# Reading a nanobody interface with trigger factor

The target was trigger factor from the Microgenomates group, possibly a single domain of it: MIKSSPQLSSLNKLPNGTIELSLTVRWSDIQKGYEKEVTEAIANAELPGFRKGKAPRNLVEAKLDKSHLYSHAVQHLLPEAYAAAVKTHNLKPVLYPQIKILKGQENQDWEFQAITCEAPSVILPEKLSSDLNTLRQKSQVKIPDLLVEEEANHRLASLAENITKLGLTSKQYLASKKLTPESLKAQISQNSRTDLETEFTLLHLQSVQKLPDRKSTLDFLQKLV

The starting binder was a 124-residue nanobody: QVQLVETGGGLVQPGGSLRLSCTASGFAFGFVNMNWVRQAPGKGLEWLSLISGEGDTTSYADSVKGRFTISRDNAKNTLYLQMNSLQPDDTAVYFCARIRYALPLPDPYRLDHWGQGTQVTVSS

Computed backbone of the complex, before any changes:
């Protein structure tokens, strides 16, 4: 196991299935990324009195936004730090992380929080049903709240696009369906949870039965008595 | 705003090669697994290849395995597809795409965003 210093990440799992990773990006690595940015800037600089790539560093660097270059260096380092933390903590994230800066001061290590979740665990019933709704209801599957929220947000966005294509306003659509914004969101969230429960149950069944795809898994279920 | 822009398509003879590029903006590219998919005339979408955010894990559809190579350059926010030994049935519009979930799913179940596509035509 290769570690360049004490713990660069820490893990916190919440009851609702949310995973919080605290990530440290070392100042020494940020400084290296900054130096690479400055080197490229010098190579491309065209300042009065100098040939391309020959301007003194201090003149080129004085024209640069240092805060922007540090942030840019971090943008390329942070995915690597996240991937390392995922491997270190044996995580299998199913969502791209939401990233929050916790500490980002010059001459200090930068600290971030990555928020994600893992695929839910599934417990199948002893007797499998050929009916998907019954299979879902008899299975124990706990969908992380973040997955439901992500799926619901996606469905809301898709609906908004479709409403616009029909030439309707959101108010016209809601009135025609006798829904409020709140009841629409609740309905979509519940449908999202139900669908996610079904899909993860099928994925688990596919894995346990060593079936090649979703279609073969459905075929397997249909052959049951 | 998420944007994916494919380039590098064109007309090529059977047995030829092309390299497609996909430039990404509006999201943290290095965190995201990326995919290539294609749509041949009159057909649905066909998944071709996936690469993990770090680039250390790749997978391919059987139809292109051994001929196509997916790669990425996270410093340039760019995804690539090297296509060798092209045949007429590789003629399609090629799209780069990201999936909404980090896990590689077995179907194009929830592709989130994809570009406008680039046309690849394999003809003598």
């Amino acid at each position: 196991m290769i570690k360049s210093s004490p713990q660069l990440s820490s893990l916190n799992k919440l009851p609702n299935g949310t995973i919080e990773l605290s990530l440290t990006v070392r100042w020494s690595d940020i400084q290296k990324g900054y130096e690479k940015e400055v080197t490229e800037a010098i190579a491309n600089a065209e300042l009065p009195g100098f040939r391309k790539g020959k301007a003194p560093r201090n003149l080129v660097e004085a024209k640069l936004d240092k805060s922007h270059l540090y942030s840019h260096a971090v943008q390329h380092l942070l995915p690597e730090a996240y991937a390392a933390a995922v491997k270190t903590h044996n995580l299998k994230p199913v969502l791209y992380p939401q990233i929050k800066i916790l500490k980002g001061q010059e001459n200090q290590d930068w600290e971030f929080q990555a928020i994600t979740c893992e695929a839910p665990s599934v417990i199948l019933p002893e007797k499998l049903s050929s009916d998907l709704n019954t299979l879902r209801q008899k299975s124990q599957v706990k969908i992380p709240d973040l997955l439901v929220e992500e799926e619901a947000n996606h469905r809301l966005a898709s609906l908004a696009e479709n409403i616009t294509k029909l030439g309707l306003t959101s108010k016209q659509y809601l009135a025609s369906k006798k829904l409020t914004p709140e009841s629409l969101k609740a309905q979509i969230s519940q449908n999202s949870r139900t669908d996610l429960e079904t899909e993860f149950t099928l994925l688990h069944l596919q894995s346990v039965q060593k079936l090649p795809d979703r279609k073969s898994t459905l075929d397997f279920l249909q052959k049951l008595v | 705003q998420v944007q994916l822009v494919e380039t590098g398509g064109g007309l090529v003879q059977p047995g030829g090669s092309l390299r497609l590029s996909c430039t990404a903006s509006g999201f943290a590219f290095g965190f995201v697994n990326m995919n290539w998919v294609r749509q041949a005339p009159g057909k649905g979408l066909e998944w071709l290849s996936l690469i993990s955010g770090e680039g250390d894990t790749t997978s391919y559809a059987d139809s292109v395995k051994g001929r196509f190579t997916i790669s990425r350059d996270n410093a340039k926010n760019t995804l690539y597809l090297q296509m060798n030994s092209l045949q007429p049935d590789d003629t399609a519009v090629y799209f780069c795409a990201r999936i909404r979930y980090a896990l590689p799913l077995p179907d194009p179940y929830r592709l989130d965003h994809w570009g406008q596509g680039t046309q690849v035509t394999v003809s003598s």

Residues are numbered sequentially along each chain, not by an antibody scheme. All structures and binding effects here came from computational prediction, not from experiments.

The target site combined a loop, P93 to Y96 and P97, with surrounding helices. The binder's CDR1 loop set F31 against target L78, P79, Y82, P97 and I99, while CDR2 reached target A83 and K87. CDR3 followed the target loop and met the helix carrying L147, E151 and H154.

Each variant was compared with its parent sequence, the best design up to that point.

## CDR1 beside the target loop

N33L was predicted to diminish binding and was dropped. Binder N33 had only grazed target Y96, yet with leucine the complex could not be placed reliably. So faint a contact did not readily explain the loss.

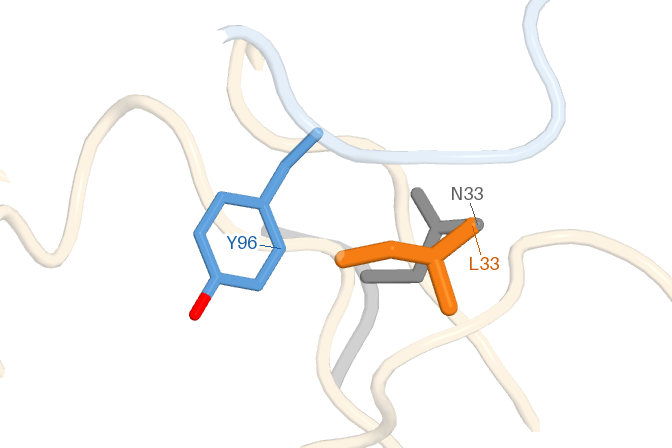
N33L beside target Y96, with the old side chain in gray, the new one in orange and target residues in blue. The close-ups each come from a single predicted structure, whose polar contacts are dashed; the text follows the consensus of the predictions, so the two can differ.

## CDR3 against the helices

R110Y was predicted to boost binding and entered the parent sequence. The arginine had lacked a stable partner, whereas tyrosine hydrogen-bonded to target E199 and packed against it and L203. Binder L105 also gained contact with target L203, and binder D107 and Y109 with target R214, suggesting that the ring helped settle this stretch of CDR3.

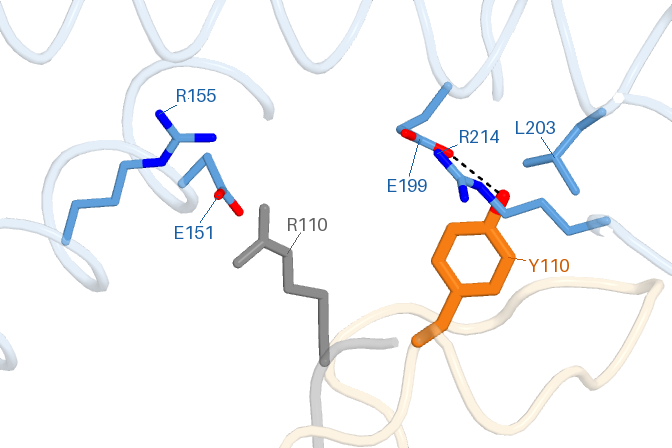
R110Y with target E151, R155, E199, L203 and R214.

With Y101N, predicted affinity was far lower, so tyrosine stayed. It had rested against target L95, L147 and L196 and hydrogen-bonded to E151 and, through its backbone, Y96. The variant had no dependable pose, probably because asparagine was too small and polar for those leucines.

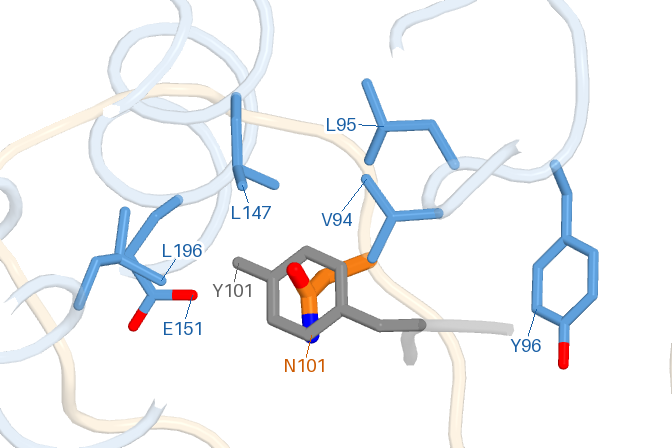
Y101N laid onto the earlier design's pose, with target V94, L95, Y96, L147, E151 and L196.

## CDR2 and the base of CDR3

E54D and I99Y together were superior by the score, and both were kept. The shorter acid at binder position 54 still touched target A83 but lost a salt bridge to K87. Binder residue 99 only brushed target Y96 before and after. Contacts shifted elsewhere in CDR3 without clearly explaining the gain, and neither mutation could be credited alone.

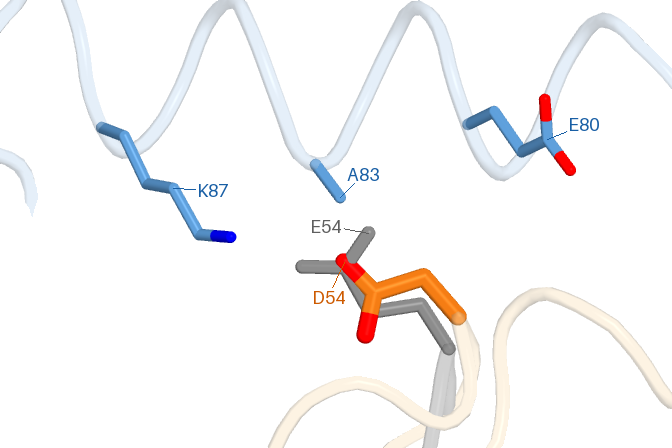
E54D with target E80, A83 and K87.

D54I gave higher predicted affinity and was carried forward. Aspartate had touched only target A83, while isoleucine also reached P79 and E80. A nonpolar side chain plausibly covered this helix better while removing a negative charge near target E80.

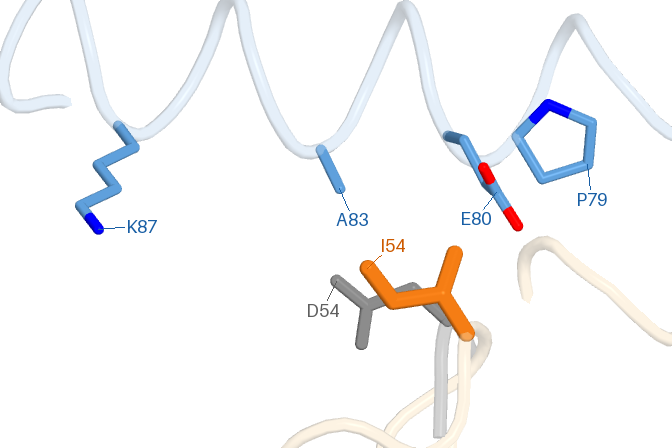
D54I with target P79, E80, A83 and K87.

## Along CDR3

Y101K was far inferior by the score and was discarded. Lysine preserved the tyrosine's contacts with target V94, L95 and L147, and replaced its hydrogen bond to E151 with salt bridges to E150 and E151. Those bridges may not have repaid the cost of stripping water from a charge among hydrophobic residues.

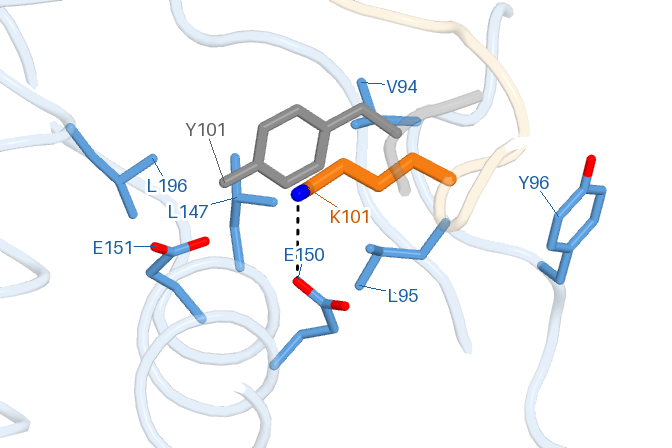
Y101K with target V94, L95, Y96, L147, E150, E151 and L196.

R100H left predicted affinity about the same, and arginine remained. Histidine still lay against target H154, but traded a hydrogen bond to it and a salt bridge with E151 for a hydrogen bond to E150. New contacts from binder Y110 and D112 may have compensated.

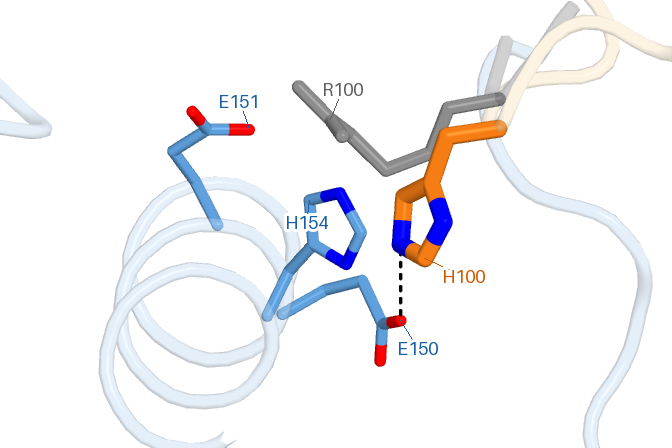
R100H with target E150, E151 and H154.

A102S was comparable by the score and was not adopted. Serine added hydrogen bonds to the backbone of target P93 and V94, perhaps merely replacing bonds to water. Both residues made the same backbone-to-backbone hydrogen bond with target V94.

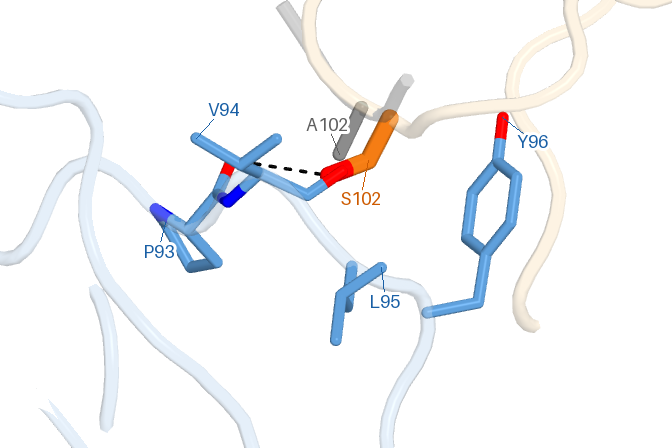
A102S with target P93, V94, L95 and Y96.

Pairing D107P with Y109K made little difference to predicted binding, so the parent sequence stood. Proline gave up a hydrogen bond to the backbone of target R214 and leaned on E199 and R214. Lysine lost the tyrosine's contact with target R214 and formed a salt bridge with D195, but sat near the positively charged R155. Gains and losses may have cancelled.

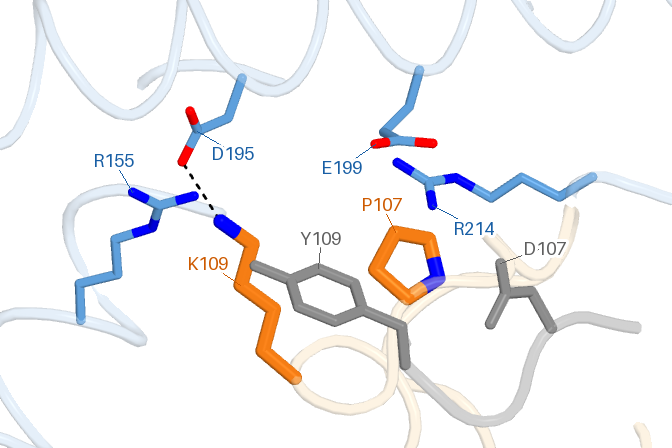
D107P and Y109K, with the old binder laid onto the new pose, beside target R155, D195, E199 and R214.

L103M scored about level with the parent sequence, which kept leucine. Methionine retained target A119 and F200 and exchanged V94 for L203, apparently an even trade for a flexible hydrophobic chain.

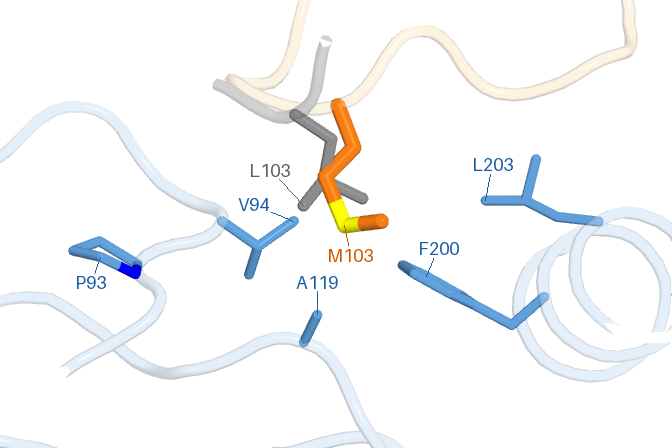
L103M with target P93, V94, A119, F200 and L203.

Predicted affinity hardly moved with D112A, which was left out. Aspartate had only skimmed target H154 and alanine found no lasting contact, consistent with a peripheral position.

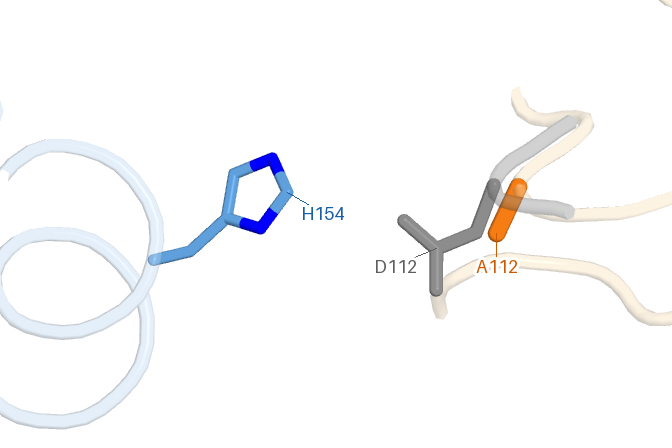
D112A with target H154.

Y101L with Y109F was predicted to boost binding, and the pair joined the parent sequence. Leucine kept target L147 but gave up V94, L95 and the hydrogen bond to E151. Phenylalanine lay against target R214, as tyrosine had. Binder D107 and Y110 gained contacts with target D213 and R214, respectively. The loop may have seated better, but the two mutations' contributions could not be separated.

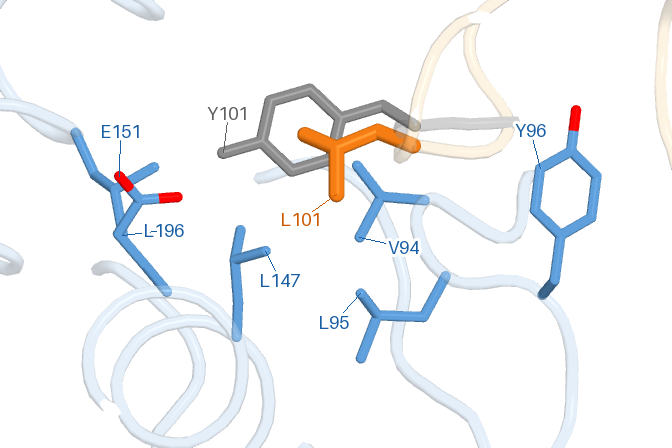
Y101L with target V94, L95, Y96, L147, E151 and L196.

## Hydrophobic contacts across the CDRs

For I54S with L105F, predicted affinity was much lower, and neither was kept. Serine lost the isoleucine's contacts with target P79 and E80 and scarcely reached A83, while phenylalanine met target L203 as leucine had. Lost CDR2 packing seemed the likelier cause, though the bulkier ring could have contributed.

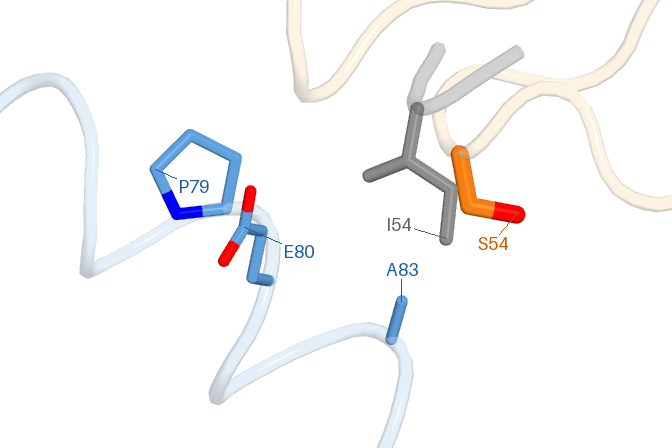
I54S with target P79, E80 and A83.

F31I plus L103I was predicted to diminish binding sharply and was set aside. Isoleucine at binder position 31 retained target P79, Y82 and P97 but lost target L78 and I99. Binder residue 103 still touched target V94 and F200. This pointed to an underfilled patch where the ring had been, without isolating that effect.

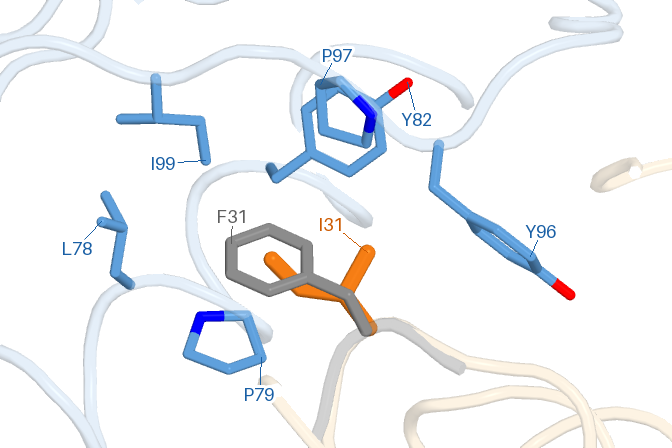
F31I with target L78, P79, Y82, Y96, P97 and I99.

The variant combining F31V and D107R was far inferior by the score, leaving the parent sequence in place. Of the ring's target partners, valine reached only P79 and P97. Arginine lost the aspartate's hold on target D213 and R214, and binder F109 and Y110 also came away from R214. Both reduced packing and repulsion between the arginines could have been responsible.

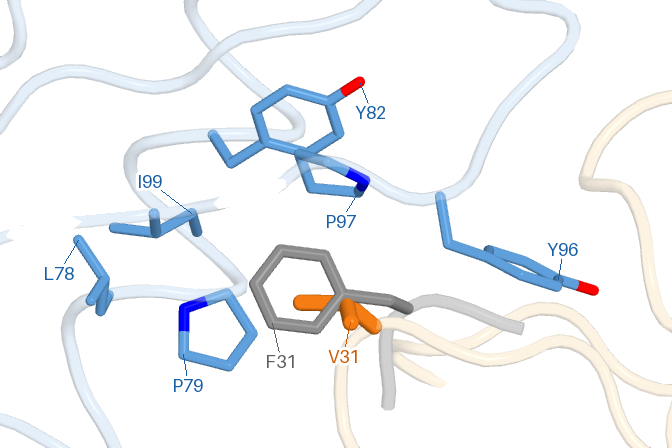
F31V with target L78, P79, Y82, Y96, P97 and I99.

L103F lowered predicted affinity and was not retained. Phenylalanine kept target V94 but touched A119 instead of F200. The rigid ring perhaps fitted this space less well than leucine or methionine.

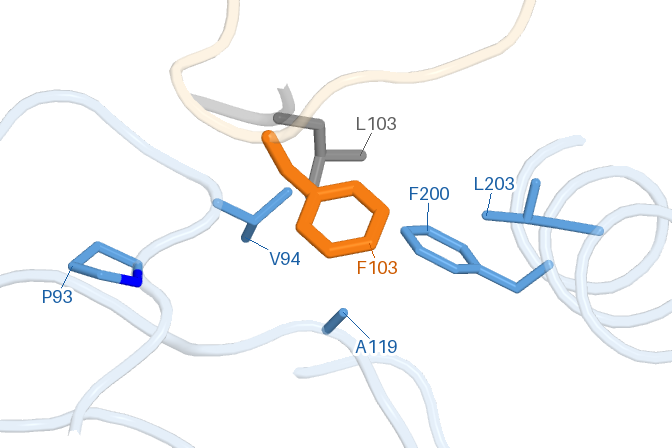
L103F with target P93, V94, A119, F200 and L203.

## The whole interface

The best design was the variant that introduced Y101L and Y109F. It differed from the start by E54I, I99Y, Y101L, Y109F and R110Y, and its predicted affinity was far higher, with a confidently modelled interface.

Its sequence was: QVQLVETGGGLVQPGGSLRLSCTASGFAFGFVNMNWVRQAPGKGLEWLSLISGIGDTTSYADSVKGRFTISRDNAKNTLYLQMNSLQPDDTAVYFCARYRLALPLPDPFYLDHWGQGTQVTVSS

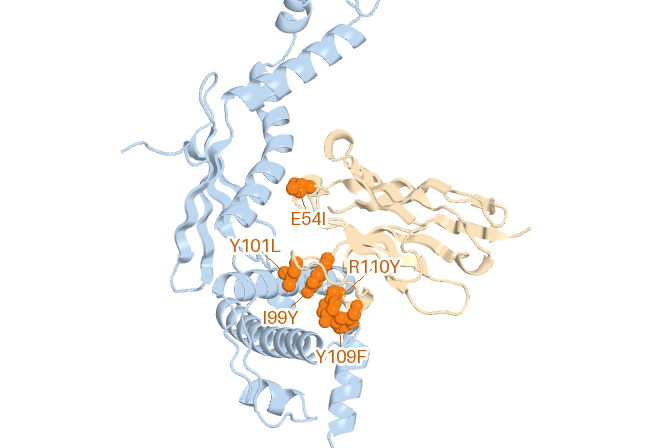
The final complex, with the target in pale blue, the binder in pale orange and side chains that differ from the start as orange spheres.

The predictions favored well-fitted hydrophobic side chains on the binder: phenylalanine at 31 for the patch around target Y82, isoleucine at 54 against target P79 and A83, leucine or tyrosine at 101 beside target L147, and leucine or methionine at 103 near target F200. Tyrosine at 110 extended the interface toward target L203 and R214, alongside binder L105 and F109.

Polar contacts framed this packing in the best model. Binder N33, A102 and D107 hydrogen-bonded to target Y96, V94 and R214, respectively, and binder D56 and R100 formed salt bridges with target K87 and E151.

The predictions argued against leucine at binder position 33, asparagine or lysine at 101 and phenylalanine at 103. Less certainly, because they came in paired mutations, they disfavored smaller residues at 31, serine at 54 and arginine at 107. Extra hydrogen bonds or salt bridges alone did not reliably raise predicted affinity.